Side-chain preferences of an antibody Fv against a ribonuclease P protein

The surface that the binder covers on the ribonuclease P protein component of a Chloroflexota bacterium comprises strands, flanking helices and loops, with arginines and lysines scattered among aromatic and aliphatic side chains. All structures and binding effects described here are computed, and none comes from measurement.

Target sequence: MASNAPKYFANRRERTPFRSTGRTPFRSTKLCSVKRTWRLKKQADVQRVWQEGRAFAHPLVILRVRANGLAQSRAAVVAGKKLGNAVARNRAKRRLREALRPHFPQLPPGQDLVLIARNNVNNVPFAELTAAVQQVLTRAQLLES

Starting Fv: VH: QVQLVQSGAEVKKPGSSVKVSCKASGGDDDYNIFSWVRQAPGQGLEWMGWIEDILGTPNYAQKFQGRVIITADESSNTAYMELNSLKSEDTAVYYCAKEEPLDYSLKGNVDVWGLNIWGQGTMVTVSS VL: DIVLTQTPLSLPVSLGDQASISCRSSQSVLHSNGNTLLHWYLQKPGQSPKLLIYKVSNRASGVPDRFSGSGSGTDFTLKISRVEAEDLGVYFCSQDLGTNKYTFGAGTKLELK

Predicted complex (target, then binder):
């Protein structure tokens, strides 16, 4: 089923190949299969979001966001040591990435996002976590209300 | 209910260093952004830098780059500011401050704006 | 860097007076997300600063409604409709838009005549 996913502003002259199926949103999943291209990987870029981005807080998650000047939006997830051991932290990061993934095609282009897991992120149903992520994205004006 | 408690006053000689601690308590302790601000006697406020305790990478005001070291211990909710090569001009009250959600109500998704929690201040006197 | 210029530097008042304090920024403090990042702090004698107003006009928790903030562009004003003894102290405007994160105005001392 074709979705109403908008064209990204930064891709104003060249179009990525159209992908339309009835069961998946239009997204570049196949184009990302070699690398997770929406991942914000460089520590310097994450630090820049920390230094220059604006924060939007929720009891389960904090979003920091900054314009990056690139054609694509990117995201990183962060989990602190108080959340638990490495297994708990990796679970929290995975859950946040999963909660973010459905919204990523709808984000405006050129945004760097850092999602910060708060201590209770693993203690709630996934639906509650997806609602929290949607709320901070909406407050940041990255999704329509 | 959130409190920042700083270490006690210090008297230092020129050329030495001082390290001030700031412990956060009474609030959500899983994410802290600590800023350091100083105030010389009779003067205004001067921001020195900040640190987020999970990443542990500080950001410094240009004036203090090379002289100040800001660190954080995530497990104890404590930030530290160390100022090296002290001069008499460094005599000041040193404050830690943090950005904390203004209303922890879940309904509003309160955004963090401004330094809304301040420590009691630490007087550092530099004299021979 | 964004420079904040406060006027007056000293404001003598009688209790019950209306007070008005100005803060002018050297450049816009409007963030691209639509928020104007101009804040006000009060430092009472012998105390730490406290956040009073954030984003031009929003009162921090526990701040009485006799305090109001306004302004746009580069010109901002803090008003106190009826000064009380507990309002005496030094008022600072502040911004956190630029790469230096925070800068403060020089302060305005609100004091009894």

Numbering runs sequentially along each chain, not by an antibody scheme. Binder residues are marked heavy-chain or light-chain, and unmarked residues belong to the target. Each variant is made from, and compared with, the best design so far, called the parent.

1. Heavy-chain Asp28Glu + Asp30Glu + Tyr104Phe + Leu106Asp is predicted to leave the binder holding the target less tightly. In the parent, both replaced CDR-H1 aspartates form salt bridges with Arg118, and heavy-chain Tyr104 hydrogen-bonds to it, while heavy-chain Leu106 makes no lasting contact. The variant cannot be placed reliably. Lengthening the acids and removing the hydroxyl may disturb the grip on Arg118, but the effects cannot be separated.

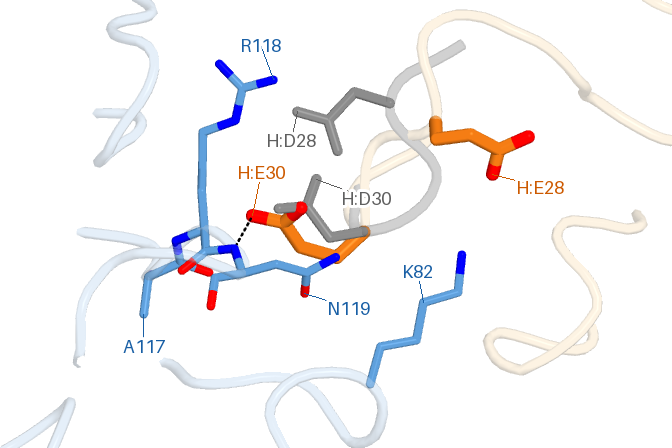
Heavy-chain Asp30Glu and Asp28Glu near Arg118 and Asn119, with old side chains gray, new ones orange and target residues blue. Dashes in these pictures mark polar contacts in a single prediction; some don't hold up in repeat predictions, and the text doesn't count them.

2. Light-chain Lys101Pro is a predicted impairment. The CDR-L3 lysine lies near the like-charged Arg54, so its removal might seem helpful, yet the variant has no dependable pose. Proline restricts the backbone and may distort the loop.

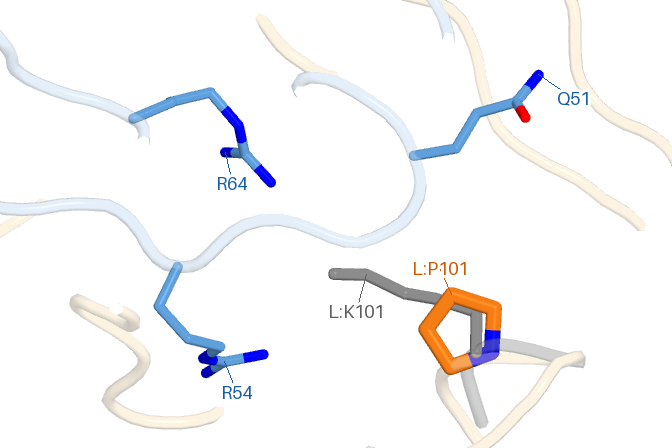
Light-chain Lys101Pro laid onto the parent's pose, with Gln51, Arg54 and Arg64.

3. The heavy-chain Asn59Phe variant is predicted to bind more tightly than the parent and is carried forward. Both side chains at this CDR-H2 position rest against Gln51. The ring may offer the glutamine a broader surface, although no new partner appears.

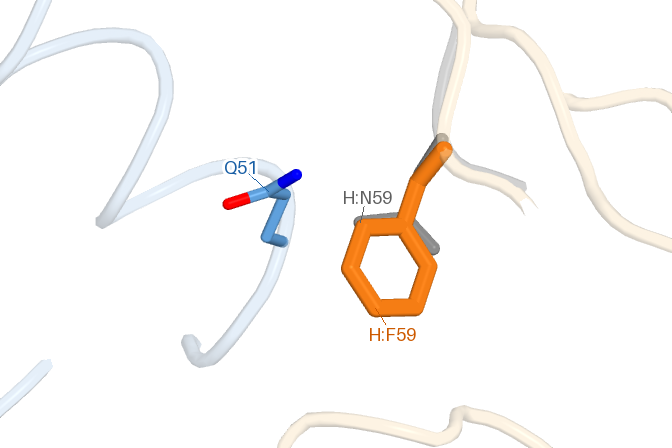
Heavy-chain Asn59Phe beside Gln51.

4. With heavy-chain Asp28Ile + Asp30Ser and light-chain Asp96Glu + Thr99Gly in place, predicted binding is weaker. Both replaced heavy-chain aspartates lose their salt bridges to Arg118, although heavy-chain Asp29 takes one up and the serine hydrogen-bonds to Asn119 and the Ala117 backbone. In CDR-L3, the glutamate loses the bridge to Arg54 and the glycine only grazes Glu52. Reduced charge pairing is a plausible cause, but no substitution is isolated.

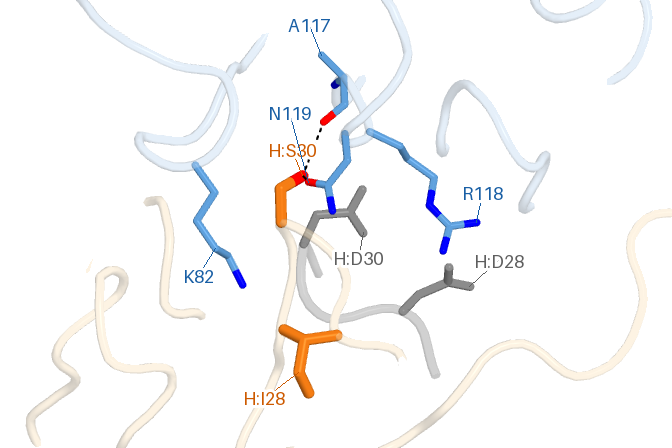
Heavy-chain Asp30Ser and Asp28Ile with Lys82, Ala117, Arg118 and Asn119.

5. Introduced into the parent, heavy-chain Val110Gly produces a large predicted gain and is retained. The CDR-H3 valine only brushes Ala57 and Arg139, and the glycine lies lightly along Arg54, Ala55 and Phe56. The pose shifts, bringing heavy-chain Tyr31, Leu55 and Tyr104 against Trp50, Val78 and Arg139 respectively, at the cost of some earlier contacts. Glycine's small size and flexibility may let the loop settle along the target strand.

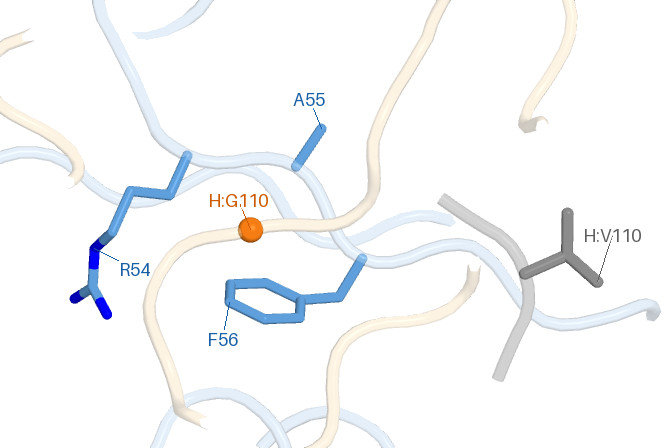
Heavy-chain Val110Gly with Arg54, Ala55 and Phe56, the old binder laid onto the new pose.

6. In the heavy-chain Lys107Thr variant, the modelled association is weaker than in the parent. The lysine's backbone hydrogen-bonds to Gln141, whereas the threonine has no persistent partner, and the backbone bond from heavy-chain Ser105 to Arg139 also disappears. Since these are main-chain contacts, the β-branched threonine may act by reshaping CDR-H3.

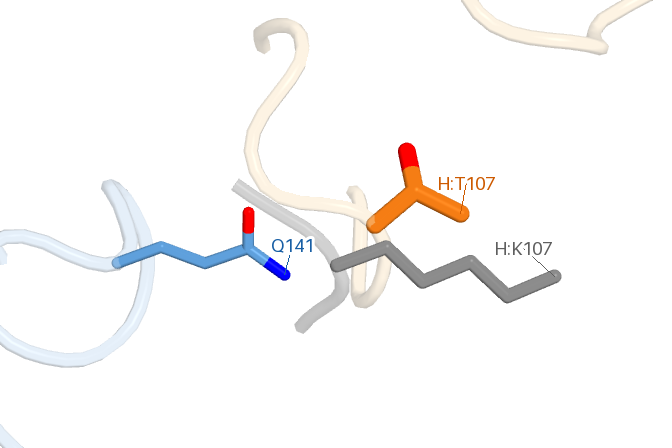
Heavy-chain Lys107Thr near Gln141.

7. Heavy-chain Asp30Lys is expected to leave the binder much more weakly bound. The aspartate lies against Arg118 and Asn119, pairing with the arginine's charge and hydrogen-bonding to the asparagine's backbone. With lysine, no reliable pose emerges. This isolated reversal suggests that the basic patch needs an opposing charge here.

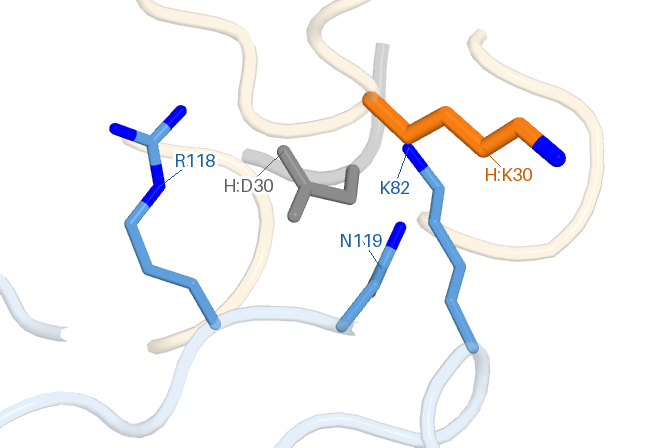
Heavy-chain Asp30Lys with Lys82, Arg118 and Asn119.

8. The heavy-chain Phe59Asn reversion is predicted to be about neutral, so the parent keeps phenylalanine. Contact with Gln51 thins and heavy-chain Leu55 leaves Val78, but heavy-chain Glu52 regains a hydrogen bond to Trp50. The ring's earlier advantage may depend on the surrounding pose.

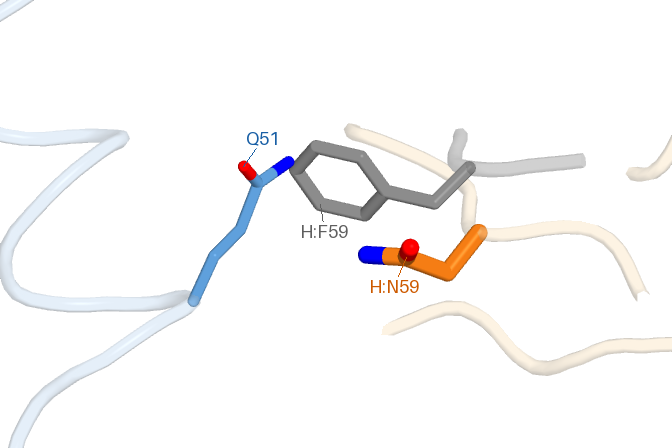
Heavy-chain Phe59Asn beside Gln51.

9. The heavy-chain Asp30Ala + Leu55Arg variant is predicted to bind more loosely than the parent. Alanine still touches Arg118 but loses the salt bridge and the bond to Asn119. In CDR-H2, arginine keeps the leucine's contacts with Val46 and Trp50, loses Val78 and hydrogen-bonds to Gln43 and Gln47, while heavy-chain Thr57 loses its own bond to Gln47. The new bonds apparently fail to compensate, though either substitution could be responsible.

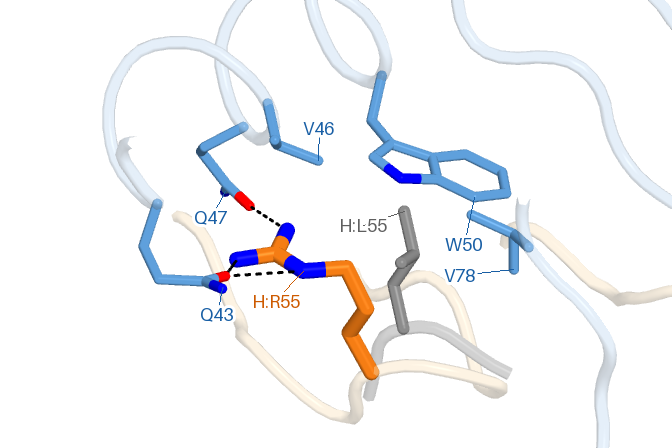
Heavy-chain Leu55Arg with Gln43, Val46, Gln47, Trp50 and Val78.

10. With heavy-chain Gly110Glu in place, predicted binding is weaker. Glutamate makes fuller contact with Arg54, Ala55 and Phe56 than glycine, but forms no salt bridge. Meanwhile, heavy-chain Lys107 and Gly108 lose backbone bonds to Gln141 and Arg54, and heavy-chain Tyr104 leaves Arg139. A side chain here seems to displace the rest of the loop.

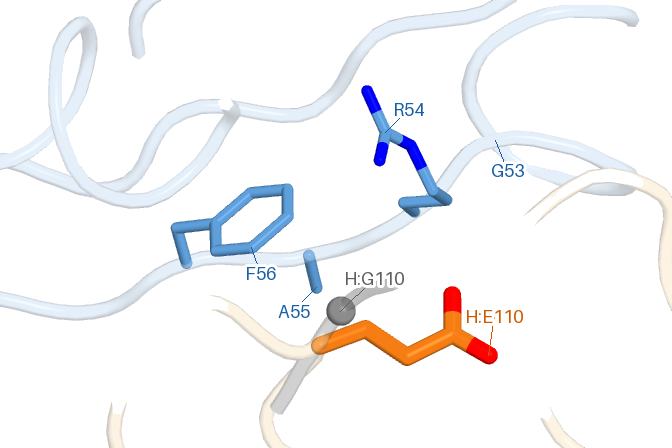
Heavy-chain Gly110Glu with Arg54, Ala55 and Phe56.

11. Introduced together, heavy-chain Asn109Val + light-chain Leu37Tyr produce a predicted gain and define the new parent. Where asparagine skims Arg54 and Phe56, valine nestles among Phe56, Gln135, Val136 and Arg139, a partly nonpolar site suited to its methyl groups. The CDR-L1 tyrosine lies against Arg54, which the leucine does not steadily reach. The pose also shifts, and heavy-chain Tyr31 gains a hydrogen bond to Arg64. Either substitution, or both, may account for the improvement.

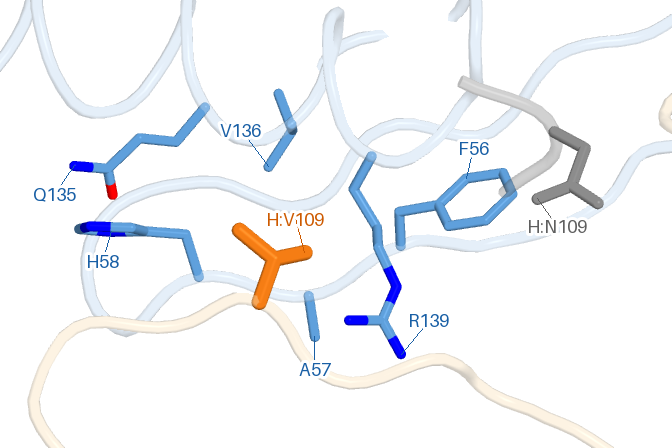
Heavy-chain Asn109Val with Phe56, Gln135, Val136 and Arg139, the old binder laid onto the new pose.

12. In the variant combining heavy-chain Asp103Glu + Lys107Asn with light-chain Asp96Asn + Thr99Gly, the modelled association is stronger, and all four are kept. Heavy-chain Glu103 just reaches Arg139, and heavy-chain Asn107 sits more closely against Gln135. Light-chain Asn96 gives up a salt bridge and backbone bond to Arg54, and light-chain position 99 trades a faint contact with Gln51 for one with Arg54. Heavy-chain Glu52 and Pro58 gain hydrogen bonds to Trp50 and Gln51. These mixed changes do not clearly explain the gain, but the lost bridge appears dispensable here.

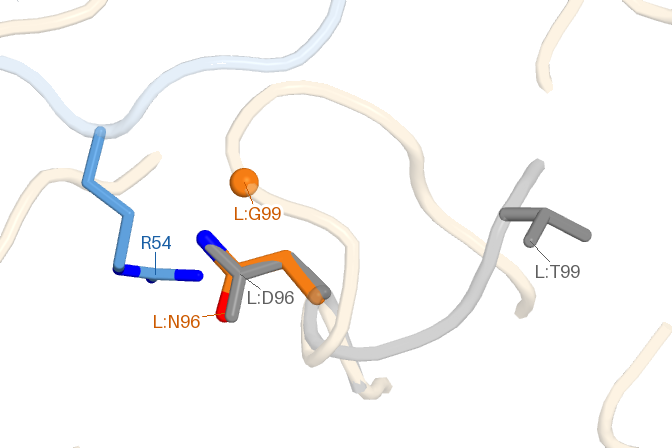
Light-chain Thr99Gly and Asp96Asn near Arg54, the old binder laid onto the new pose.

13. Heavy-chain Ile54Phe + Gly108Ala is expected to leave the binder less tightly bound. The CDR-H2 phenylalanine extends the isoleucine's contacts with Trp50 and Gly80 to Val78, Ala79 and Ile116, while the alanine, like the glycine, only skims Ala57, His58 and Pro59. However, heavy-chain Asp29 loses its salt bridge to Lys82, and heavy-chain Glu74 leaves Gly80. The ring may push its neighbours away, or the alanine may constrain CDR-H3.

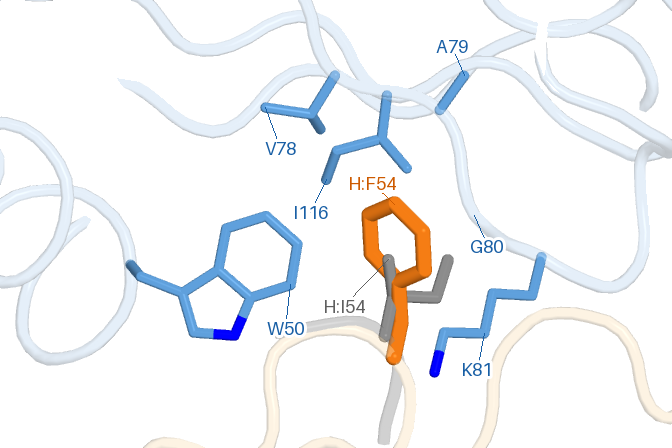
Heavy-chain Ile54Phe with Trp50, Val78, Ala79, Gly80 and Ile116.

14. Heavy-chain Leu55Thr + Pro101Leu + Gly110Trp + light-chain Tyr37Lys is predicted to be a severe impairment. In the parent, heavy-chain Leu55 rests on Trp50, heavy-chain Pro101 grazes Ala57, heavy-chain Gly110 forms a backbone-to-backbone hydrogen bond with Ala57, and light-chain Tyr37 contacts and hydrogen-bonds to Arg54. The variant has no trustworthy pose. Tryptophan could crowd the strand and lysine could repel Arg54, but neither is tested alone.

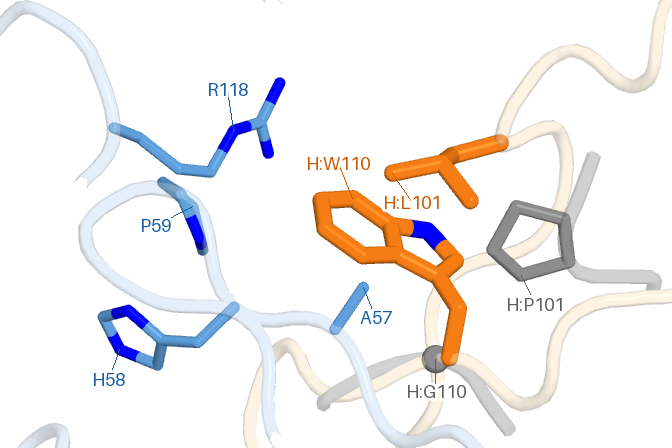
Heavy-chain Gly110Trp and Pro101Leu with Ala57, His58, Pro59 and Arg118.

15. The heavy-chain Phe59Asn variant of the current parent is predicted to bind about as tightly and is not adopted. Asparagine again makes lighter contact with Gln51, suggesting that this contact contributes little in the remodelled interface.

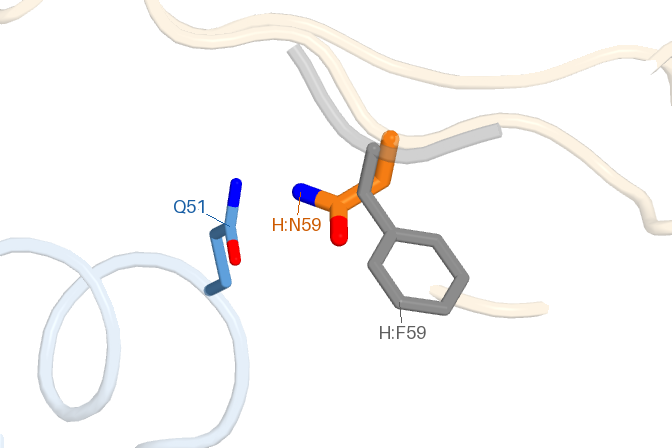
Heavy-chain Phe59Asn next to Gln51.

The best design overall is variant 12, which has a confidently modelled interface and is predicted to bind far better than the start. It carries heavy-chain Asn59Phe + Asp103Glu + Lys107Asn + Asn109Val + Val110Gly and light-chain Leu37Tyr + Asp96Asn + Thr99Gly.

Final Fv: VH: QVQLVQSGAEVKKPGSSVKVSCKASGGDDDYNIFSWVRQAPGQGLEWMGWIEDILGTPFYAQKFQGRVIITADESSNTAYMELNSLKSEDTAVYYCAKEEPLEYSLNGVGDVWGLNIWGQGTMVTVSS VL: DIVLTQTPLSLPVSLGDQASISCRSSQSVLHSNGNTYLHWYLQKPGQSPKLLIYKVSNRASGVPDRFSGSGSGTDFTLKISRVEAEDLGVYFCSQNLGGNKYTFGAGTKLELK

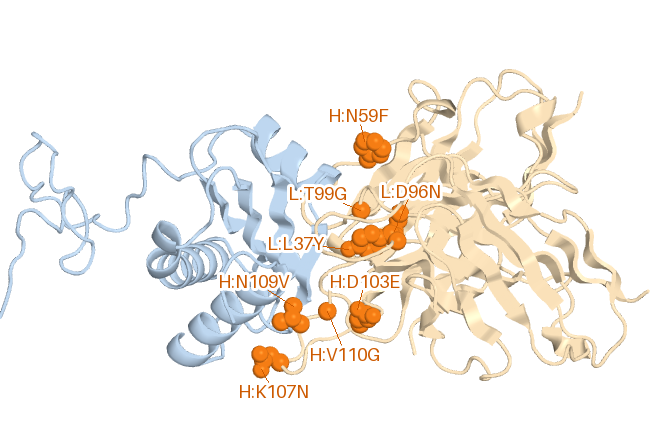
The final complex, with the target pale blue, the binder pale orange and side chains that differ from the start as orange spheres.

The predictions favor acidic residues opposite the target's basic loops, especially aspartate at heavy-chain position 30 against Arg118, supported by heavy-chain Asp29 and framework Glu74 at Lys82. Along the strand from Arg54 to Ala57, they favor glycine at heavy-chain position 110, which permits close backbone contact. On the evidence of a joint substitution, they also favor valine at heavy-chain 109 against Phe56 and Val136, and tyrosine at light-chain 37 against Arg54. Heavy-chain Ile54 and Leu55 supply aliphatic cover for Trp50, while heavy-chain 59 accepts phenylalanine or asparagine in the later designs.

The predictions disfavor lysine at heavy-chain 30, larger side chains at heavy-chain 110, threonine at heavy-chain 107 and proline at light-chain 101. Extra local contact is also a poor guide when it comes at the expense of neighbouring hydrogen bonds and salt bridges.